Fitting a minibinder to an OmpA-like protein

How does a small protein grip a surface that is part oil and part charge? On this OmpA-like domain-containing protein from Gammaproteobacteria, the site runs from a greasy helix onto strands where aromatic rings sit among lysines. The binder is a three-helix protein of 75 residues. All structures and binding effects here are computed, and none has been measured.

Target: MKYLFLLILIFSISVFAKESSPWSNIKVIQSYPDYGGGDVILTLDSSSSICKGFWLKKDSPGQETTFSMLLSAYHSKTKIKVWGHTDDSSKWPGSVKHFCRIYTVAYL

Starting binder: DSPVSVVVRITRKVLGDDPNEIRTFIGILFIVERMLARMLDEAINNGESPETIFKIAQRLEFVRDIRKALEKVLQ

This is the structural model for those sequences.
């Protein structure tokens, strides 16, 4: 019984740390060549509950691939879904608004 | 506190910090990880939605992080 309880807990708690956006076009994409070493921020036409925007950290291992997807989606007006880390330590330090650090981006 | 640290703290309390109980639970988590990894591979191969693939990947990542944290407890 105690192992089953722990497994139920693990599957119940796993929802806490990330939030997805609605499927939406990119409203603003903005590059900071110096701040954060080259951070990129974006907002969507449709906002999430917690994440008012998203940011892509320059030194993320997948930064180039993710930026390419974002730029292509912006240019082509393709709707995307963005998942962001919702914890306070993952907030973009360059704004008082809650920009969530990107976990993943998907095209439909 | 992170969700991983919360789960690890509760796990240690429920198992009474017993190394044998923790080791048993780590073994169970390995089985769960293998099941989730197979589910993820199947979802990708079947072309399931990004939302479905994300949910499976998130659960796998969480279970793996808990197992690794419990392994550190035993060191």
């Amino acid at each position: 019984m105690k192992y089953l309880f722990l497994l139920i807990l693990i599957f119940s708690i796993s929802v806490f740390a990330k939030e997805s956006s609605p499927w939406s076009n990119i409203k603003v994409i903005q590059s900071y060549p110096d701040y954060g070493g080259g951070d990129v921020i974006l907002t969507l036409d449709s906002s999430s509950s917690i994440c008012k925007g998203f940011w892509l950290k320059k030194d993320s291992p997948g930064q180039e691939t993710t930026f390419s997807m974002l730029l292509s989606a912006y240019h082509s007006k393709t709707k995307i879904k963005v998942w962001g880390h919702t914890d306070d330590s993952s907030k973009w330090p360059g704004s008082v608004k809650h920009f969530c650090r990107i976990y993943t981006v998907a095209y439909l | 506190d992170s969700p991983v640290s919360v789960v690890v703290r509760i796990t240690r309390k429920v198992l009474g910090d017993d190394p044998n109980e923790i080791r048993t639970f780590i073994g169970i988590l390995f089985i769960v990880e293998r099941m989730l990894a197979r589910m993820l591979d199947e979802a990708i191969n079947n072309g399931e939605s990004p939302e479905t693939i994300f949910k499976i990947a998130q659960r796998l990542e969480f279970v793996r992080d808990i197992r690794k944290a419990l392994e550190k407890v035993l060191q």

Each variant is built on, and compared with, the best so far: the working design. Replacements are always in the binder.

Binder P3 grazes target I13 and F16, while binder Q58 rests on target K18 and binder R59 on target F11. What's P3Y+Q58I+R59H likely to do to binding?

Prediction: Likely enhance it. The tyrosine lies against target I13, A17 and D87, the isoleucine adds target Y103, and the histidine hydrogen-bonds to target S14. Any of these could help, and all three replacements enter the working design.

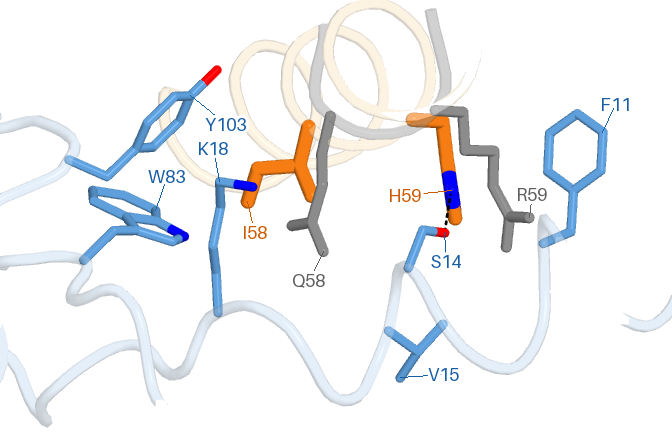
Q58I and R59H near target F11, S14, K18 and Y103, with old side chains gray, new ones orange and target residues blue. The close-ups each come from a single predicted structure, whose polar contacts are dashed; the text follows the consensus of the predictions, so the two can differ.

Binder Y3 touches target I13, A17 and D87; binder E21 forms a salt bridge with target K2 and a hydrogen bond with target Y3. Would Y3M+E21F be a step backward?

Prediction: Yes, binding worsens. Methionine trades target D87 for F16, and phenylalanine holds target Y3 only through a backbone hydrogen bond. Losing polar partners at either site may be the cost.

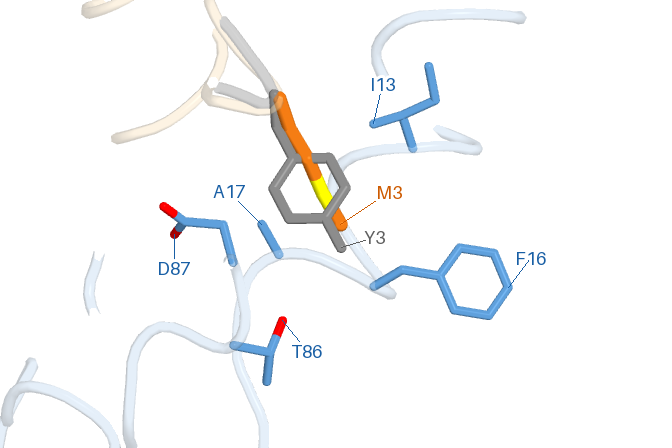
Y3M beside target I13, F16, A17 and D87.

Binder F25 nestles among target Y3, L6, L7 and I10, and binder F62 covers target I10, I13 and S14. Might F25M+F62Y bind more poorly?

Prediction: Yes, poorer binding is expected. Both positions let go of target I10, and the tyrosine also loses target I13. Binder I66 picks up target I10, apparently without making up for the rings' greasy contacts.

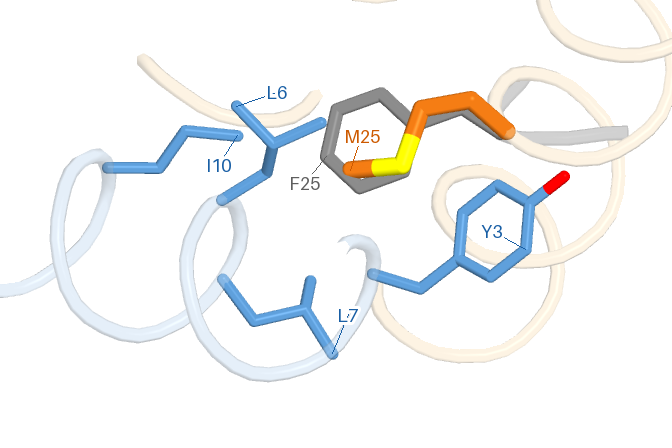
F25M among target Y3, L6, L7 and I10.

Binder D1 just brushes target D87, and binder E21 pairs with target K2 and Y3. What would you expect D1N+E21Q to do to binding, if anything?

Prediction: Probably nothing. Asparagine stays peripheral, and glutamine hydrogen-bonds to target K2, suggesting that a neutral polar partner can serve there. The working design stays.

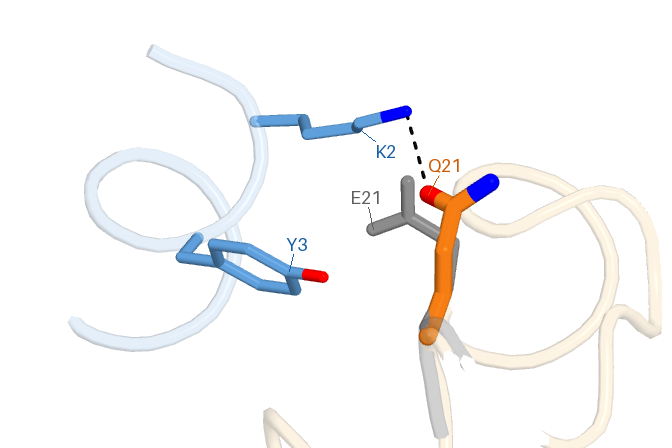
E21Q beside target K2 and Y3.

Binder Y3 reaches target I13, A17 and D87, and binder T11 meets target L6. Does Y3E+T11L leave binding unchanged?

Prediction: No, binding goes down. Leucine keeps target L6, but glutamate brings a negative charge close to target D87. Repulsion is a plausible cause, though it isn't tested alone.

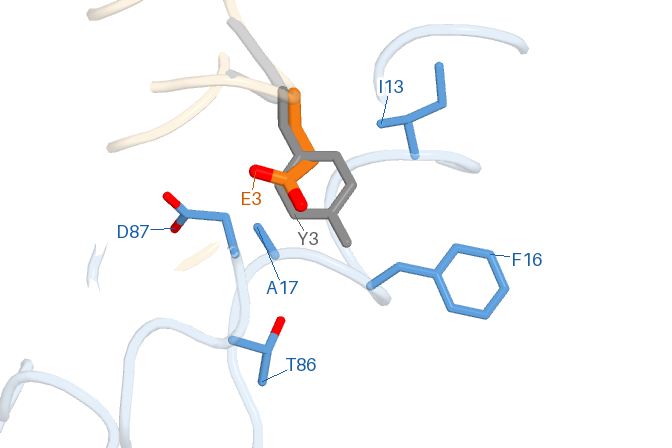
Y3E near target I13, A17 and D87.

Binder T11 touches target L6, binder E21 holds target K2 and Y3, and binder F54 sits on target W83 and T104. What's T11I+E21D+F54M likely to do to binding?

Prediction: Likely enhance it. Isoleucine offers target L6 a greasier partner, aspartate preserves both polar links, and methionine adds target Y103. The credit can't be divided from this variant, and all three carry forward.

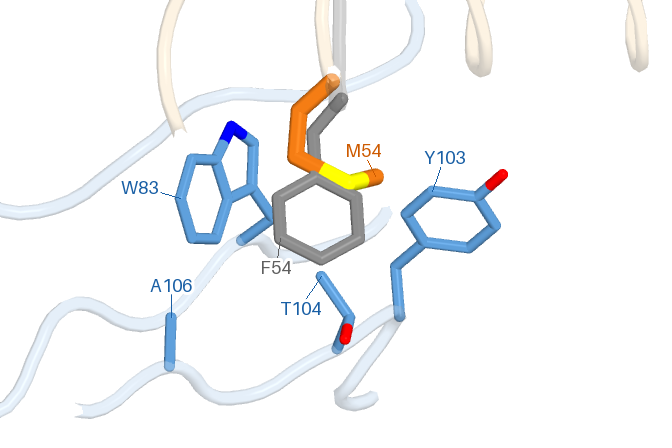
F54M beside target W83, Y103 and T104.

Binder I58 lies against target K18 and Y103. Would I58D be a step backward?

Prediction: Yes, binding worsens sharply. Aspartate gains a salt bridge to target K18 but loses target Y103. A lysine has a long hydrocarbon stem, and covering that and the neighboring ring seems worth more than pairing with its charge.

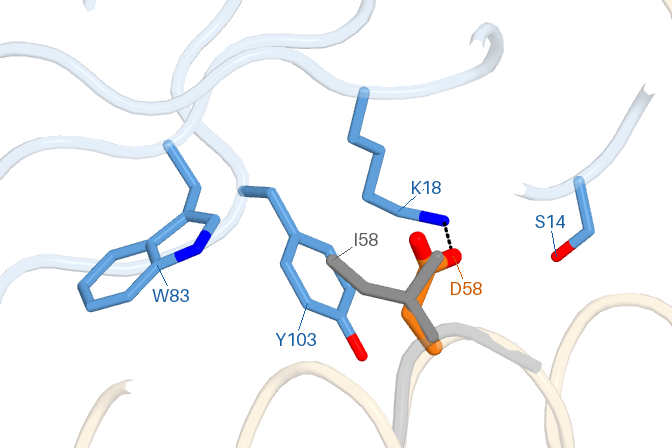
I58D near target K18 and Y103.

Binder L15 touches target K2, Y3 and L6; binder D21 holds target K2 and Y3; binder F62 covers target I10, I13 and S14. Might L15I+D21F+F62A bind more poorly?

Prediction: Yes, much poorer binding is expected. Isoleucine misses target L6, the salt bridge disappears, and alanine hardly reaches the target helix. These losses probably compound.

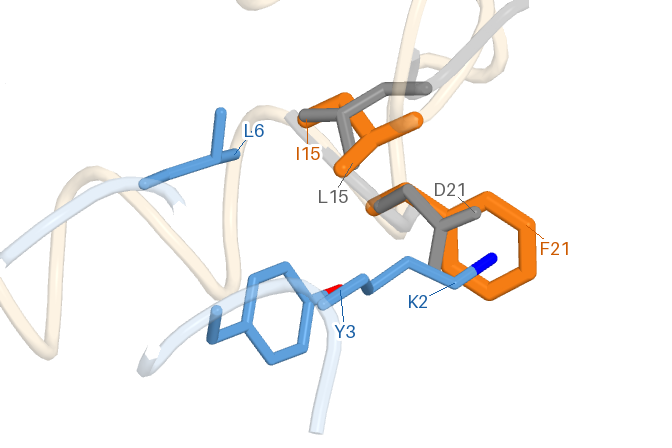
L15I and D21F beside target K2, Y3 and L6.

Binder M54 spans target W83, Y103 and T104. What would you expect from restoring phenylalanine with M54F?

Prediction: Probably weaker binding. The ring keeps target W83 and T104 but misses Y103. This isolates a benefit of methionine, whose flexible chain may fit between the aromatics more comfortably.

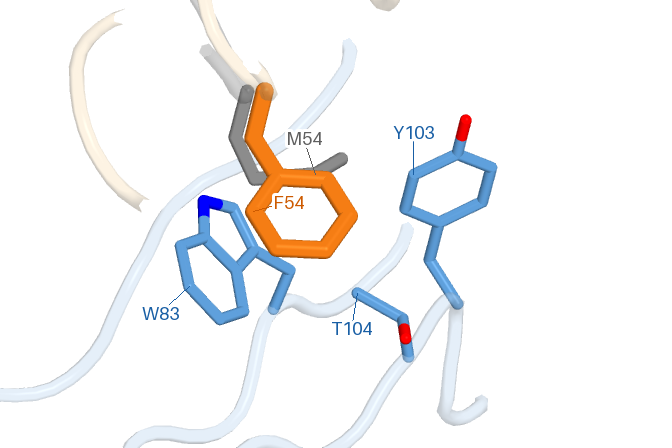
M54F against target W83, Y103 and T104.

Binder Y3 contacts target I13, A17 and D87; binder I58 contacts target K18 and Y103; binder H59 contacts target F11 and S14. Does going back with Y3P+I58Q+H59R leave binding unchanged?

Prediction: No, binding falls steeply. The complex can no longer be placed reliably, so there are no new contacts to interpret. The three replaced residues appear important as a group.

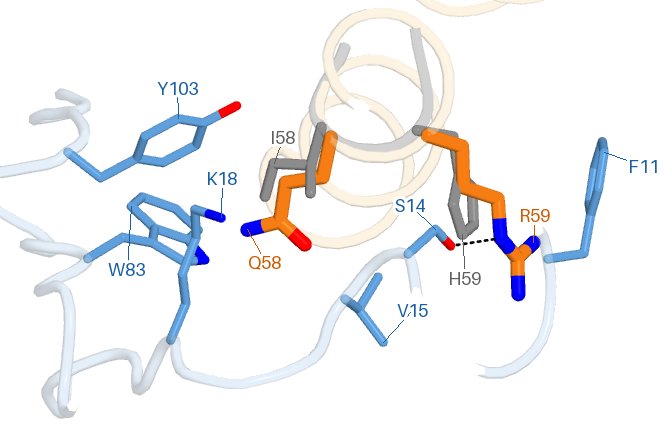
I58Q and H59R with target F11, S14, K18 and Y103.

Binder D1 skims target D87 and S89, binder Y3 touches target I13, A17 and D87, and binder I58 meets target K18 and Y103. What's D1S+Y3L+I58R likely to do to binding?

Prediction: Likely diminish it greatly. Serine finds no lasting partner, leucine loses target D87, and arginine loses target Y103. Placing a positive charge beside target K18 may add to the damage.

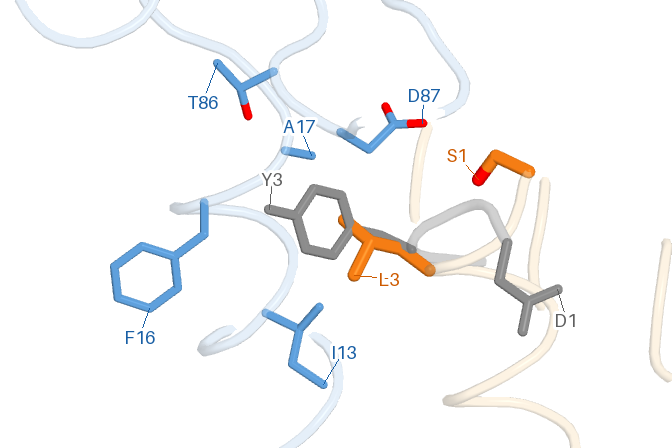
Y3L and D1S near target I13, A17 and D87.

Binder M54 touches target W83, Y103 and T104, while binder H59 rests on target F11 and hydrogen-bonds to target S14. Would M54F+H59R be a step backward?

Prediction: Yes, binding worsens. Arginine only skims target F11, S14 and V15. Phenylalanine reaches target Y103 and K18 this time, so a missing tyrosine contact may not be the whole story of its disadvantage.

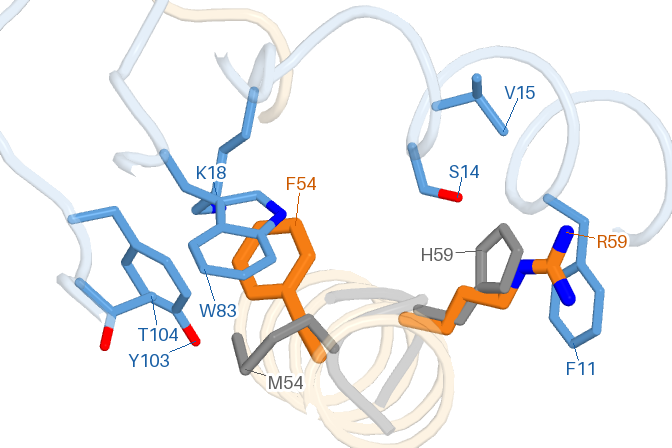
M54F and H59R near target F11, S14, W83 and Y103.

Binder D1 brushes target D87 and S89, binder Y3 contacts target I13, A17 and D87, and binder V32 touches target F11. Might D1W+Y3A+V32K bind more poorly?

Prediction: Yes, far poorer binding is expected. Tryptophan merely grazes target D87, alanine scarcely reaches target I13, and both the new lysine and binder L36 lose target F11. Uncovering two greasy patches is the likely cost.

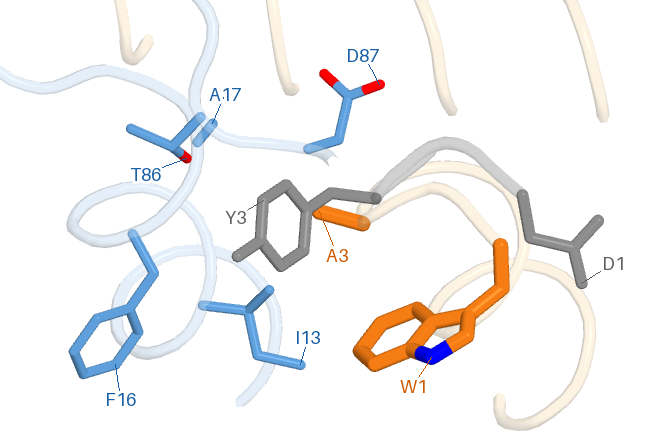
Y3A and D1W near target I13, A17 and D87.

Binder Y3 meets target I13, A17 and D87; binder V14 meets target L6; binder F62 meets target I10, I13 and S14. What would you expect Y3F+V14S+F62V to do to binding?

Prediction: Probably weaken it. Phenylalanine exchanges target D87 for F16, serine puts a polar group against target L6, and valine retains only target S14. Each could contribute, so the tyrosine hydroxyl's value remains uncertain.

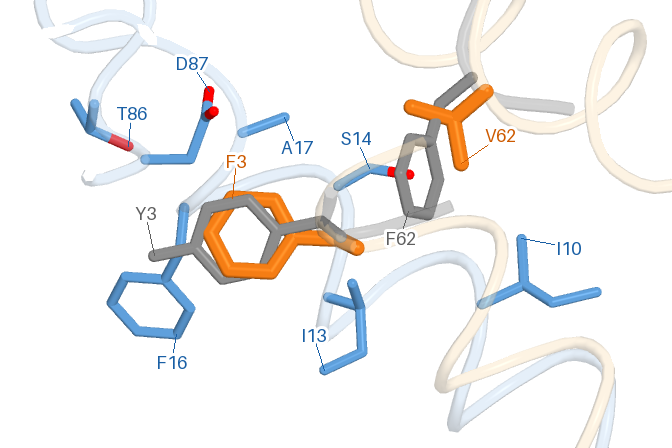
Y3F and F62V near target I10, I13, S14, F16 and D87.

Binder P50 rests against target W23. Does P50I leave binding unchanged?

Prediction: No, binding goes up. Isoleucine touches both target W23 and W83, and the extra nonpolar contact probably explains the gain, even as binder E61 loses its salt bridge to target K18. P50I joins the working design.

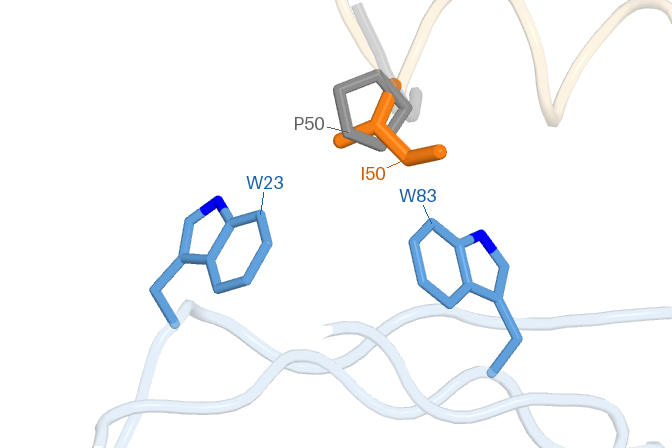
P50I beside target W23 and W83.

Binder I11 touches target L6, binder I58 touches target K18 and Y103, and binder H59 touches target F11 and S14. What's I11T+I58Q+H59R likely to do to binding?

Prediction: Likely diminish it. Threonine keeps target L6, but glutamine loses target Y103 and arginine loses target S14. This fits a preference for a nonpolar residue at binder position 58, without isolating it.

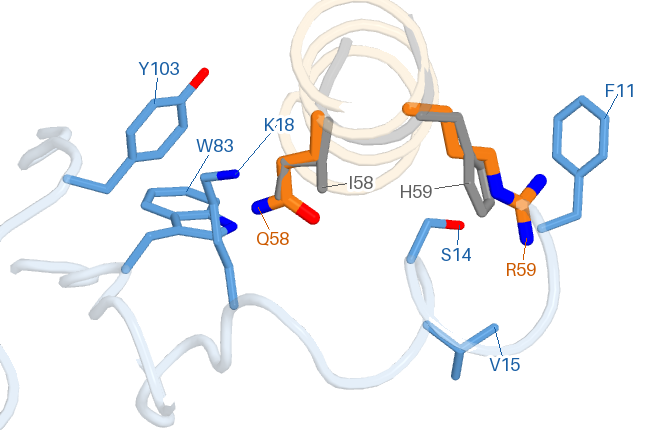
I58Q and H59R near target F11, S14, K18 and Y103.

Binder A57 has no consistent partner, while binder H59 lies against target F11 and hydrogen-bonds to target S14. Would A57I+H59L be a step backward?

Prediction: No, a step forward. Isoleucine grazes target Y103, and leucine keeps target F11 without the hydrogen bond. The contacts don't readily explain the gain, though leucine may suit the greasy ring better. Both replacements are kept.

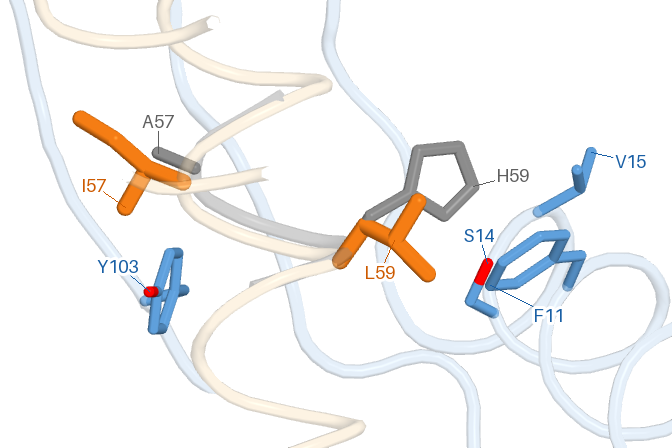
H59L and A57I near target F11, S14 and Y103.

Binder E51 hydrogen-bonds to target W23 and forms a salt bridge with target K81. Might E51F bind more poorly?

Prediction: Yes, poorer binding is expected. Phenylalanine finds no steady partner, and binder I50 slips off target W23. This spot seems to need polar chemistry that a plain ring cannot supply.

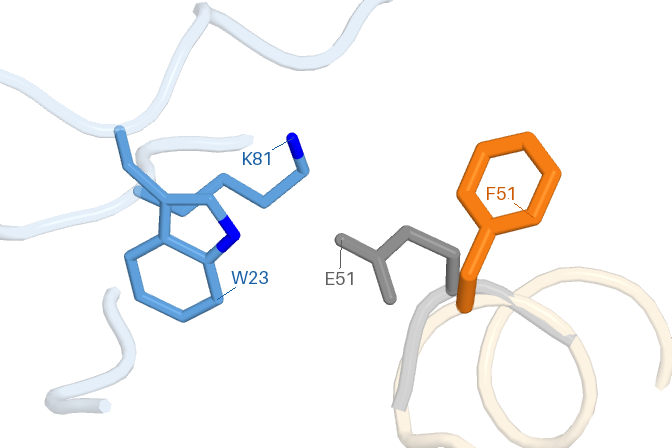
E51F near target W23 and K81.

The best design overall carries P3Y+T11I+E21D+P50I+F54M+A57I+Q58I+R59L. It is predicted to bind far better than the starting binder, with a confidently modelled interface.

Final binder: DSYVSVVVRIIRKVLGDDPNDIRTFIGILFIVERMLARMLDEAINNGESIETIMKIIILLEFVRDIRKALEKVLQ

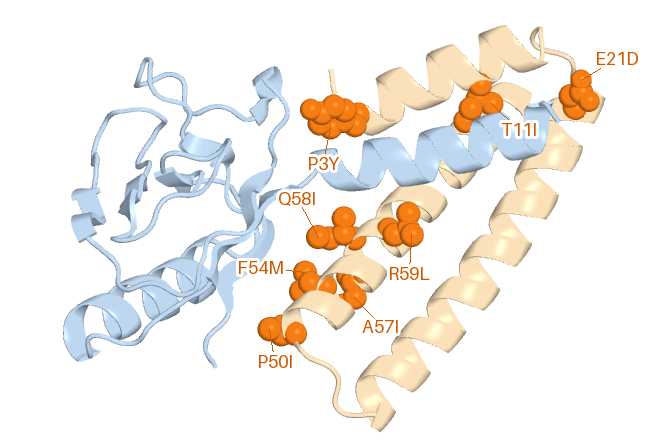
The final complex, with the target pale blue, the binder pale orange and side chains that differ from the start as orange spheres.

So what does this target want? Along its helix, the predictions favor nonpolar cover: binder I11, V14 and L15 around target L6, binder F25 and F62 around target I10, and binder V32 and L59 on target F11. They favor tyrosine at binder position 3, bridging target I13, A17 and D87. Much of this evidence comes from combined replacements.

Over the target's W23, W83 and Y103, the predictions favor aliphatic side chains: binder I50, M54 and I58, each supported by a single replacement. Polar residues are favored at the ends, with glutamate at binder position 51 for target K81 and W23, and an acid or perhaps an amide at binder position 21 for target K2.

The predictions argue against shrinking binder Y3 or F62, placing an acid near target D87, charging binder positions 32 or 58, and putting phenylalanine at binder positions 21, 51 or 54. A nearby lysine alone is no reason to add an acid: the modelled target welcomes one at K81 but prefers a greasy neighbor at K18.